Some protein surfaces offer a binder one broad greasy patch. This one does not: its few oily side chains and an aromatic ring sit among acids and bases, so a binder has to bury hydrophobic groups while matching charges of both signs close by. The target is the core domain of the adaptor protein ClpS from Triparma; ClpS proteins help deliver substrates to the Clp protease. The binder is a 94-residue helical minibinder. All the structures here, and all the effects on binding, are computed estimates that no experiment has tested.

Target sequence: MPLYALQSTGGAVLERPAVADKIAPSVKKESSKTKAKGWQLRIYNDSLNTREHVARCLVQVTGKSESEAYQLMMSAHKHGIAVVGIWMFEQAEAYKEALIQTGLVADITPME

Starting binder sequence: MTEEEYLEEARERLFEALFIEDPEELREELKERLEILRRIADNIPNGEEIIEALSKGVEALIESEDSDERDEEVDERAIELLEEIRELKEEVNQ

The two are predicted to dock like this:
């Protein structure tokens, strides 16, 4: 007779974008067009920042390993741009803002 | 000084030097920093094995040519050295 499972899982409700599904479609219909997608964080070559500063910022802000940060810094230096990684919007935006606060030139763009 | 502390000292000293753009200055700094690390190693548990591993990577960088054609080789060897240091630190922590 256990017709009800304990489905109240606060974490699961918070983790799912089910809010859009449970709210009337009119509110979240436009939001469904913007399904959760990754956002690409990029840095650009900038002669005002030393190579050391760039690499250390990538480690400190985004948690890249030192070898990854060195490689990204050199890519930006050689090619003008480097893709640091892909995160969900809130995380990518937070990383972008933190990198900008350290003096780097950075932006984010949605993965299409 | 413990193995972990030694490796952290080595990491910082070597990582800092890798940002030197002038090839001759880079080699001179790496030589000096490696010599310091060798002298410290005498008092470190497993110091001979650790410094031998670090020395191979550092010496590869020191022996790199100074030409523009060699900039990619220097970068590759720098990345390899940083990976080796990370791996050594993981081994010591296991």

The site lies mostly on target helices. Arg51, Glu52, Ala55 and Arg56 line one part, and Glu66, Ser67, Tyr70, Gln71, Met73, Met74 and Lys78 line the other, with Ser65 in a loop beside them. The binder meets them with its first and fourth helices. Each mutant below is compared with the parent sequence, meaning the best design up to that point.

## Mutant 1: positions 11, 15, 72 and 83

This mutant combines p.Arg11Asn and p.Phe15Asp on helix 1 with p.Glu72Gln and p.Glu83Ser on helix 4. In the parent sequence, the binder's Arg11 forms a salt bridge with the target's Glu66, and Phe15 lies against Arg56 and Glu66. Glu72 only grazes Lys78, while Glu83 hydrogen-bonds to Ser67.

Together, the four mutations are predicted to weaken binding, so the starting design remains the parent. The model does not place this mutant reliably, which leaves no new contacts to read. A likely factor is the loss of a positive charge facing Glu66 and of an aromatic ring beside it, though the four changes cannot be separated.

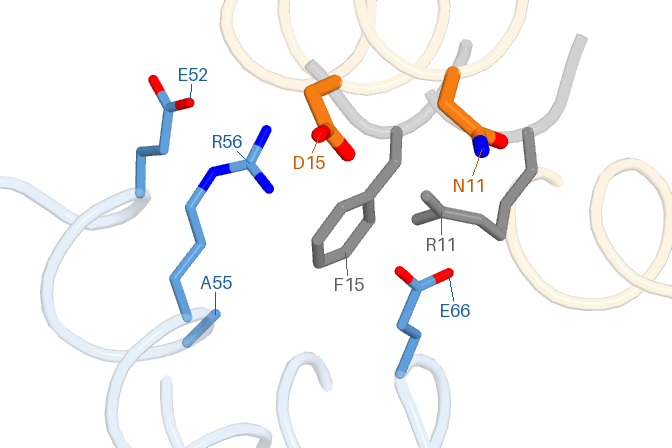
Close-up of p.Arg11Asn and p.Phe15Asp laid onto the parent's pose, with old side chains in gray, new ones in orange and the target's Glu52, Ala55, Arg56 and Glu66 in blue. In every panel, a dashed line is a polar contact in that particular model; the text follows the consensus of the predictions, so the two can differ.

## Mutant 2: position 15

Here p.Phe15Ala stands alone. Phe15, on helix 1, covers the target's Arg56 and Glu66 with its ring, and alanine cuts that side chain back to a single methyl group.

The mutation is predicted to be harmful, and the parent sequence stays as it was. Again the modeled position is too uncertain to yield contacts. Since nothing else changes, the result points to Phe15 itself, probably because alanine is too small to cover the same surface.

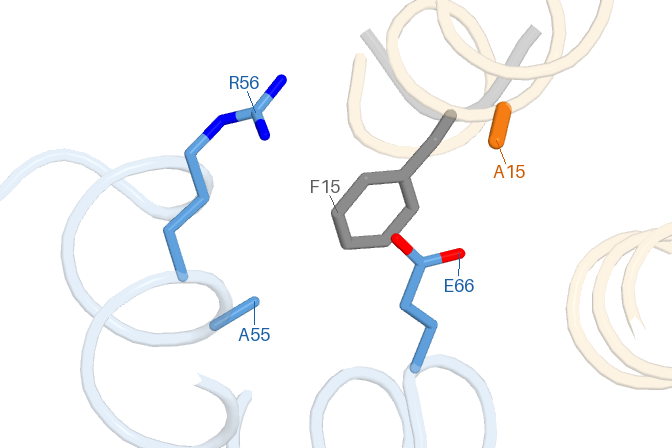
Close-up of p.Phe15Ala laid onto the parent's pose, with the target's Ala55, Arg56 and Glu66.

## Mutant 3: position 11

The single mutation p.Arg11Lys swaps one positively charged side chain for another. Arg11 sits on helix 1, where it packs against the target's Glu66 and pairs with its charge.

This mutation is predicted to strengthen binding by a large margin, and the mutant becomes the new parent sequence. Lys11 keeps both the packing and the salt bridge, while the binder's Leu82, across on helix 4, now also packs on Glu66. Perhaps the slimmer lysine leaves more room for that leucine, but the contacts alone hardly account for so large an effect.

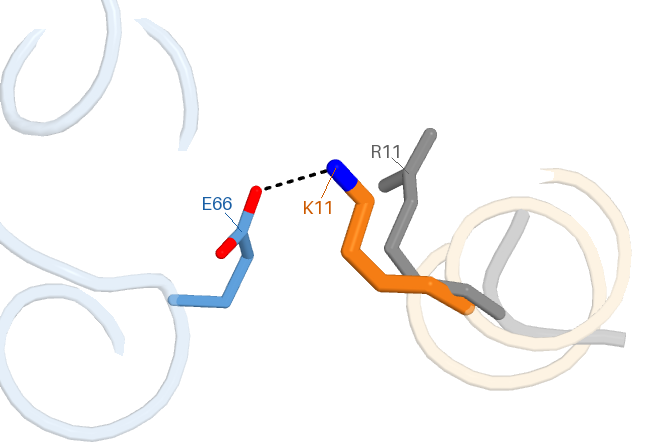
Close-up of p.Arg11Lys beside the target's Glu66.

## Mutant 4: positions 19 and 75

This mutant carries p.Phe19Leu on helix 1 and p.Asp75Glu on helix 4. Phe19 is the binder's most widely connected side chain, touching the target's Arg51, Glu52, Ala55, Tyr70 and Met73. Asp75 packs on Met74 and forms a salt bridge with Lys78.

The pair is predicted to weaken binding, and the parent sequence is kept. Leu19 reaches only Glu52 and Ala55. Glu75 keeps the salt bridge but trades Met74 for Tyr70. Elsewhere, Leu18 loses its backbone hydrogen bond to Tyr70 and Leu82 loses its packing there, despite new contacts from Phe15 to Ala55 and Val59 and from Glu16 to Arg56. Leucine's smaller, non-aromatic side chain plausibly covers less of the site, although Glu75 may contribute too.

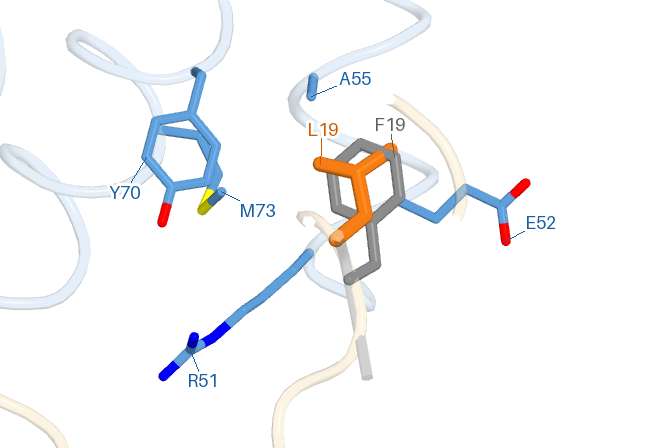
Close-up of p.Phe19Leu with the target's Arg51, Glu52, Ala55, Tyr70 and Met73.

## Mutant 5: position 56

The mutation p.Lys56Glu reverses a charge on helix 3. Lys56 has no steady contact with the target.

Reversing it is predicted to be harmless: binding stays about the same, and the parent sequence is not replaced. Glu56 makes no steady contact either, which fits a position away from the interface.

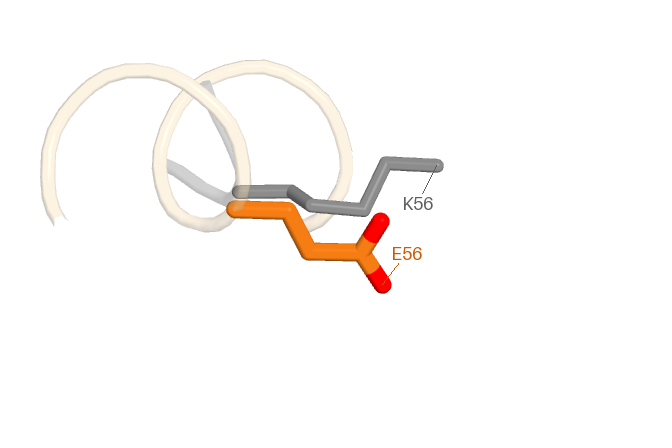
Close-up of p.Lys56Glu, with no target residue near enough to be drawn.

## Mutant 6: positions 11 and 83

Two mutations come together, p.Lys11Arg on helix 1 and p.Glu83Ser on helix 4. Lys11 packs on the target's Glu66 and bridges its charge; Glu83 packs on Ser67 and hydrogen-bonds to it.

Binding is predicted to weaken greatly, and the parent sequence holds. The model gives no dependable placement for either new side chain. Arginine keeps the positive charge, so charge alone does not explain the drop. Serine is shorter than glutamate and may fail to reach Ser67, but the two effects remain entangled.

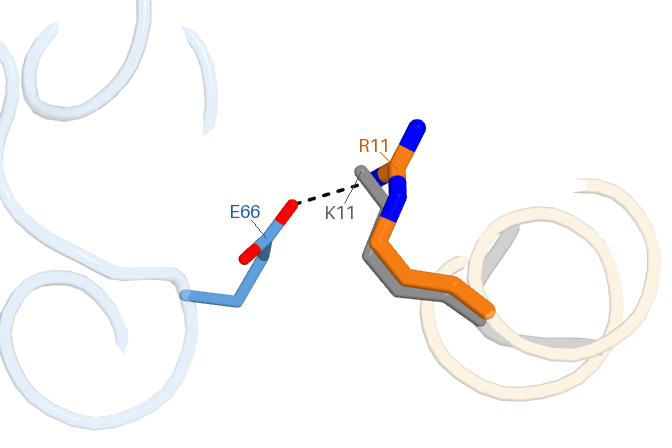
Close-up of p.Lys11Arg beside the target's Glu66.

## Mutant 7: position 70

This one tests p.Arg70His, in the loop before helix 4. The binder's Arg70 hydrogen-bonds to the target's Tyr70, but it also sits near Arg51, which has the same charge.

The swap is predicted to be neutral, and the parent sequence carries on. His70 makes no steady contact with the target. Losing a hydrogen bond and easing a repulsion may roughly cancel out.

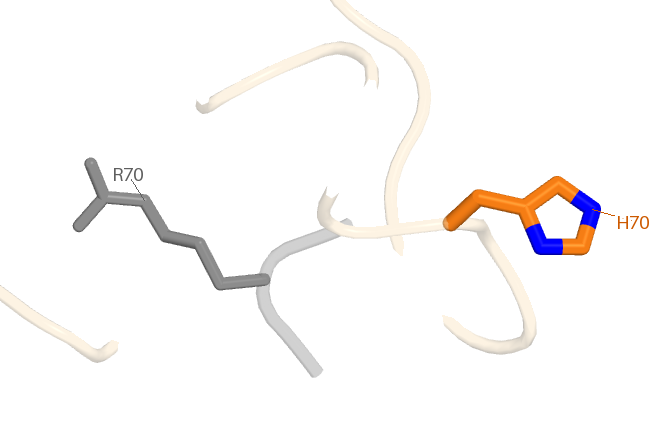
Close-up of p.Arg70His, with the parent laid onto the mutant's pose and no target residue near enough to be drawn.

## Mutant 8: position 82

The mutation p.Leu82Glu puts an acid in the middle of helix 4's contact face. Leu82 packs on the target's Glu66, Ser67 and Tyr70.

On its own, this change is predicted to be severely harmful, so the parent sequence stands. No trustworthy contacts emerge for Glu82. The likely reason is simple: a charged side chain is a poor replacement for an oily one against Tyr70, and its negative charge is unwelcome near Glu66.

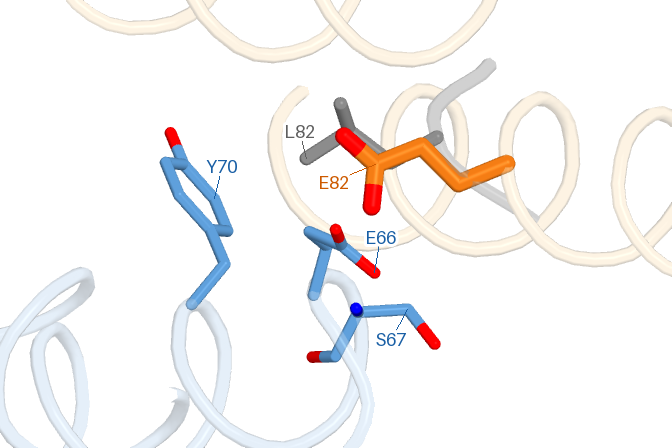
Close-up of p.Leu82Glu with the target's Glu66, Ser67 and Tyr70.

## Mutant 9: positions 44, 68, 83 and 86

Four mutations arrive at once: p.Ile44Val and p.Asp68Gly in loops, and p.Glu83Lys and p.Arg86Glu on helix 4. Ile44 and Asp68 have no steady contact with the target. Glu83 packs on Ser67 and hydrogen-bonds to it, while Arg86 only brushes Ser65.

The combination is predicted to be helpful, and it becomes the new parent sequence. Lys83 makes only slight contact with Ser67, but Glu86 packs on that serine and hydrogen-bonds to it, and its side chain also hydrogen-bonds to the backbone of Glu66 and Ser67. These polar contacts may outweigh the nearby like charge of Glu66, though no single mutation can claim the gain.

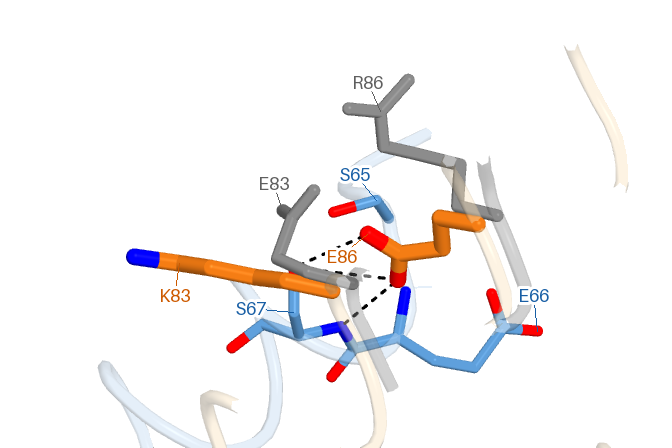
Close-up of p.Glu83Lys and p.Arg86Glu with the target's Ser65, Glu66 and Ser67.

## Mutant 10: positions 11, 12, 75 and 82

This mutant joins p.Lys11Asn and p.Glu12Gln on helix 1 to p.Asp75Glu and p.Leu82Phe on helix 4. Lys11 bridges to the target's Glu66. Glu12 pairs with Arg56, although it also lies near the like-charged Glu66. Asp75 packs on Met74 and bridges to Lys78, and Leu82 covers Glu66, Ser67 and Tyr70.

Taken together, the changes are predicted to be very harmful, and the parent sequence is retained. None of the four new side chains is placed with confidence. Neutral replacements at 11 and 12 give up two charge pairings, a plausible part of the loss, but the shares cannot be divided.

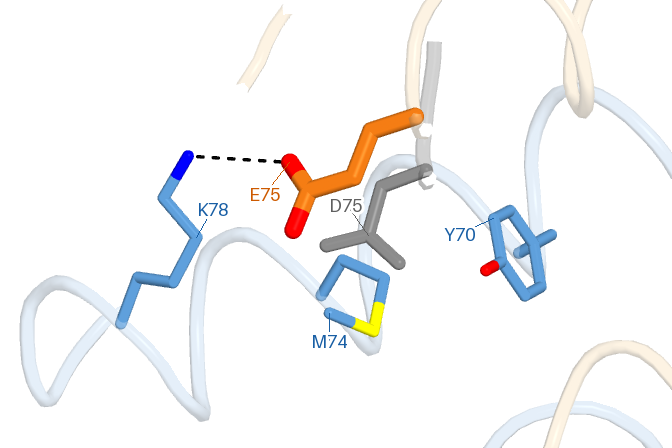
Close-up of p.Asp75Glu with the target's Tyr70, Met74 and Lys78.

## Mutant 11: positions 16 and 86

Here p.Glu16Ala on helix 1 accompanies p.Glu86Arg on helix 4. Glu16 sits near the target's Glu52, an acid facing an acid. Glu86 packs on Ser67 and hydrogen-bonds to it and to the backbone of Glu66 and Ser67.

The double mutant is predicted to bind far more weakly, so the parent sequence remains. Ala16 just touches Arg56, and Arg86 packs only on Ser65. Asp75 gains packing and a hydrogen bond at Tyr70, while Glu21 stops packing on Arg51. Losing Glu86's hydrogen bonds may matter most, but the pair does not prove it.

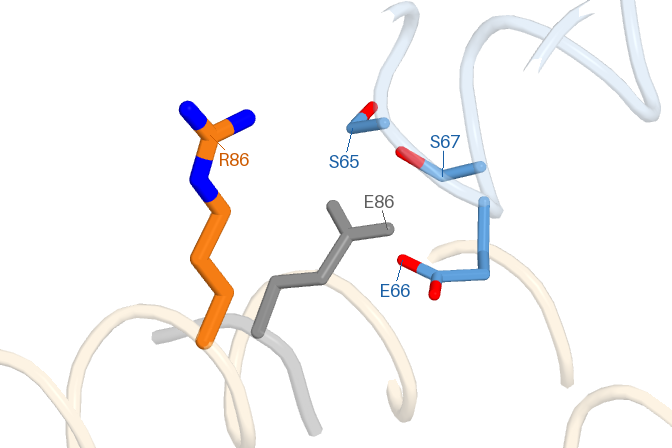
Close-up of p.Glu86Arg with the target's Ser65, Glu66 and Ser67.

## Mutant 12: position 70

The loop position returns with p.Arg70Ser. As before, the binder's Arg70 hydrogen-bonds to the target's Tyr70.

This time the mutation is predicted to weaken binding, and the parent sequence is unchanged. Ser70 has no steady contact with the target. Neither did His70, which was neutral in an earlier parent, so the lost hydrogen bond does not by itself explain the difference.

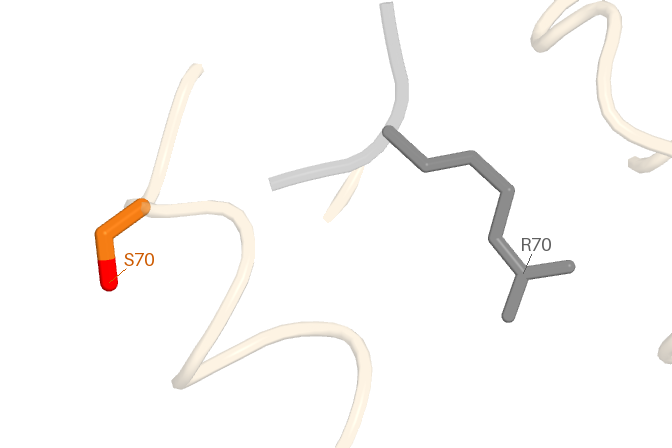
Close-up of p.Arg70Ser, with the parent laid onto the mutant's pose and no target residue near enough to be drawn.

## Mutant 13: positions 11, 15, 78 and 86

This mutant shifts four contact positions toward larger or oilier side chains or away from charge: p.Lys11Tyr and p.Phe15Ile on helix 1, p.Ala78Leu and p.Glu86Leu on helix 4. Lys11 bridges to the target's Glu66, Phe15 covers Arg56 and Glu66, Ala78 nestles against Tyr70, and Glu86 hydrogen-bonds around Ser67.

A large loss of binding is predicted, and the parent sequence survives. The mutant's placement is too unsure to show what replaces the old contacts. Tyr11 and Leu86 lack the charges of the residues they replace, which likely hurts at this polar edge, but the four mutations are inseparable.

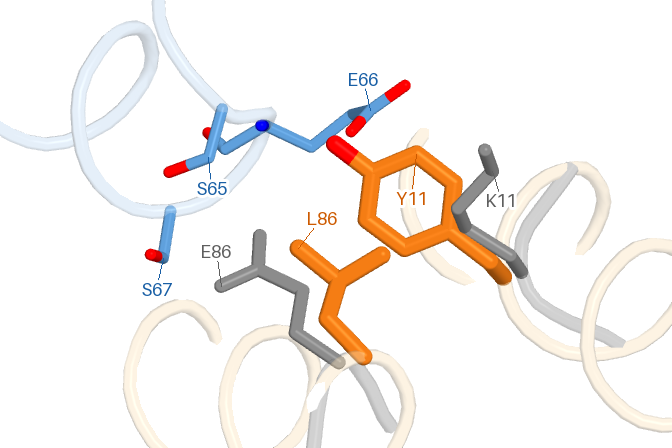
Close-up of p.Lys11Tyr and p.Glu86Leu laid onto the parent's pose, with the target's Ser65, Glu66 and Ser67.

## Mutant 14: positions 82 and 86

Two aromatic residues enter helix 4 through p.Leu82Phe and p.Glu86Tyr. Leu82 packs on the target's Glu66, Ser67 and Tyr70; Glu86 packs on Ser67 and hydrogen-bonds to it and to the neighboring backbone.

Both together are predicted to be strongly harmful, and the parent sequence persists. No reliable contacts can be read for either ring. Phenylalanine is as oily as the site could ask but bulkier than leucine, so size may be the trouble at 82, with the lost acid at 86 a second suspect.

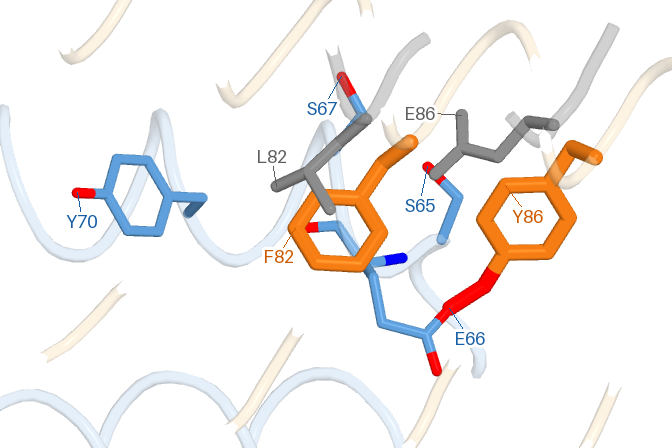
Close-up of p.Leu82Phe and p.Glu86Tyr with the target's Ser65, Glu66, Ser67 and Tyr70.

## Mutant 15: positions 75 and 87

Both mutations fall on helix 4: p.Asp75Ala and p.Glu87Arg. Asp75 packs on the target's Met74 and forms a salt bridge with Lys78, whereas Glu87 has no steady contact.

The pair is predicted to strengthen binding, and this mutant becomes the parent sequence. Ala75 still packs on Met74 but gives up the salt bridge, while the binder's Glu72 now packs on Lys78. A small, uncharged residue may suit the space beside methionine better; even so, Arg87 changes at the same time without touching the target, so the credit stays shared.

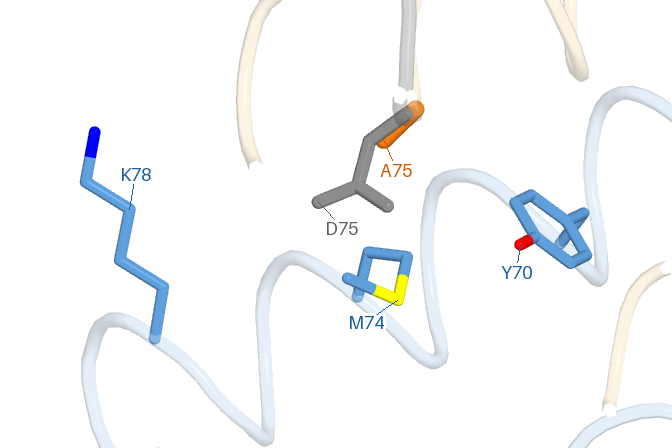
Close-up of p.Asp75Ala with the target's Tyr70, Met74 and Lys78.

## Mutant 16: positions 11, 15 and 78

This mutant contains p.Lys11His and p.Phe15His on helix 1 and p.Ala78Val on helix 4. Lys11 bridges to the target's Glu66, Phe15 packs on Arg56 and Glu66, and Ala78 rests on Tyr70.

The trio is predicted to be highly harmful, leaving the parent sequence in place. The new side chains have no dependable positions. Histidine is less reliably charged than lysine and more polar than phenylalanine, so it may serve poorly at both helix 1 positions; valine's share is unknown.

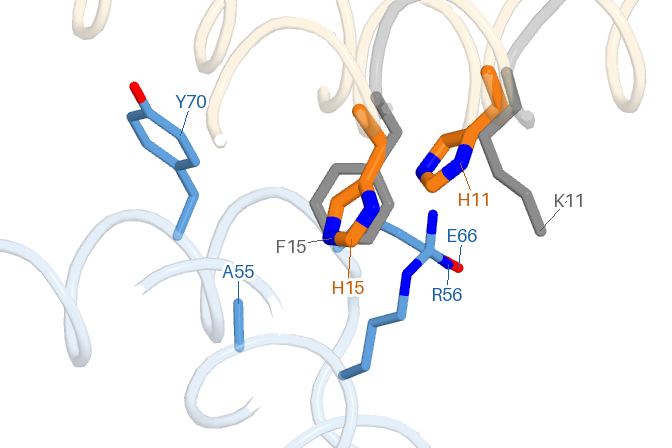
Close-up of p.Lys11His and p.Phe15His laid onto the parent's pose, with the target's Ala55, Arg56, Glu66 and Tyr70.

## Mutant 17: positions 36, 72 and 89

The mutations are p.Ile36Lys on helix 2, and p.Glu72Gln and p.Lys89Gln on helix 4. Ile36 and Lys89 have no steady contact with the target. Glu72 packs on Lys78 and forms a salt bridge with it.

As a set, they are predicted to be helpful, and the mutant becomes the parent sequence. Gln72 replaces the salt bridge with a hydrogen bond to Lys78, and Glu16 no longer sits close to the like-charged Glu52. That relief may help, but the contacts do not clearly explain the gain or assign it to one mutation.

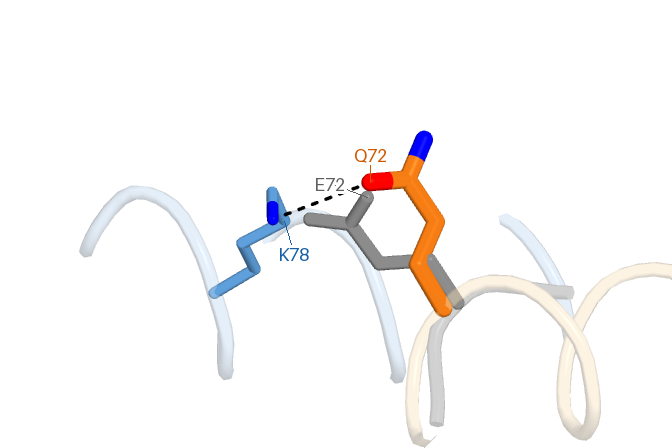
Close-up of p.Glu72Gln beside the target's Lys78.

## The best design

The last mutant is the best of the series, and its binding is predicted to be far stronger than that of the starting design.

Final binder sequence: MTEEEYLEEAKERLFEALFIEDPEELREELKERLEKLRRIADNVPNGEEIIEALSKGVEALIESEDSGERDQEVAERAIELLKEIERLQEEVNQ

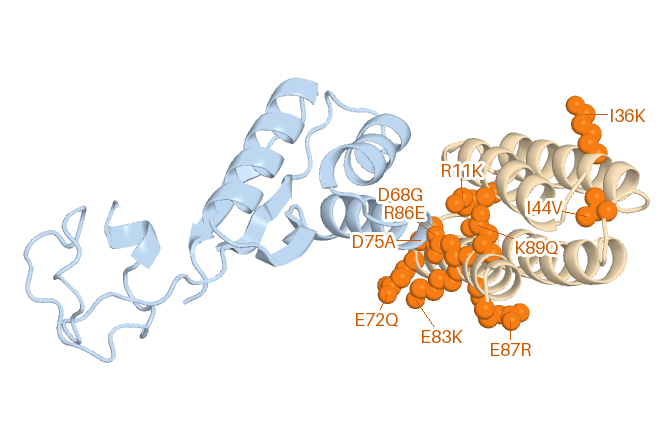
The whole final complex, with the target in pale blue, the binder in pale orange and the side chains that differ from the start as orange spheres.

## What this target wants from a binder

The predictions favor two helices that put oily side chains in the center and well-chosen charges around them. On helix 1, position 15 wants phenylalanine: alanine alone is harmful, and aspartate, isoleucine and histidine appear only in weaker combinations. Phenylalanine also looks best at 19, though leucine was tried only alongside another change. Position 11 favors lysine facing the target's Glu66. Its advantage over arginine is large in a direct comparison, while asparagine, tyrosine and histidine all occur in losing mixtures. Glutamate at 12 suits Arg56, with glutamine tested only in company.

On helix 4, leucine at 82 is central. Glutamate there is severely harmful by itself, and phenylalanine fails in both combinations that include it. Next to it, position 86 favors glutamate, which can hydrogen-bond around Ser67; arginine, leucine and tyrosine all come with large losses, though never alone. Small alanines look suitable at 75, by Met74, and at 78, by Tyr70, but neither has been isolated. At 72, glutamine appears in both a weaker and a stronger mutant, so its value depends on context or on its partners.

The things to avoid are an acid at 82, a trimmed side chain at 15 and the loss of positive charge at 11. The loop at 70 calls for caution, since histidine is neutral and serine harmful for reasons the contacts do not show. Leu18, Glu21 and Ile79 also touch the target in the final model, but they were never varied, so keeping them is a sensible default rather than a tested lesson.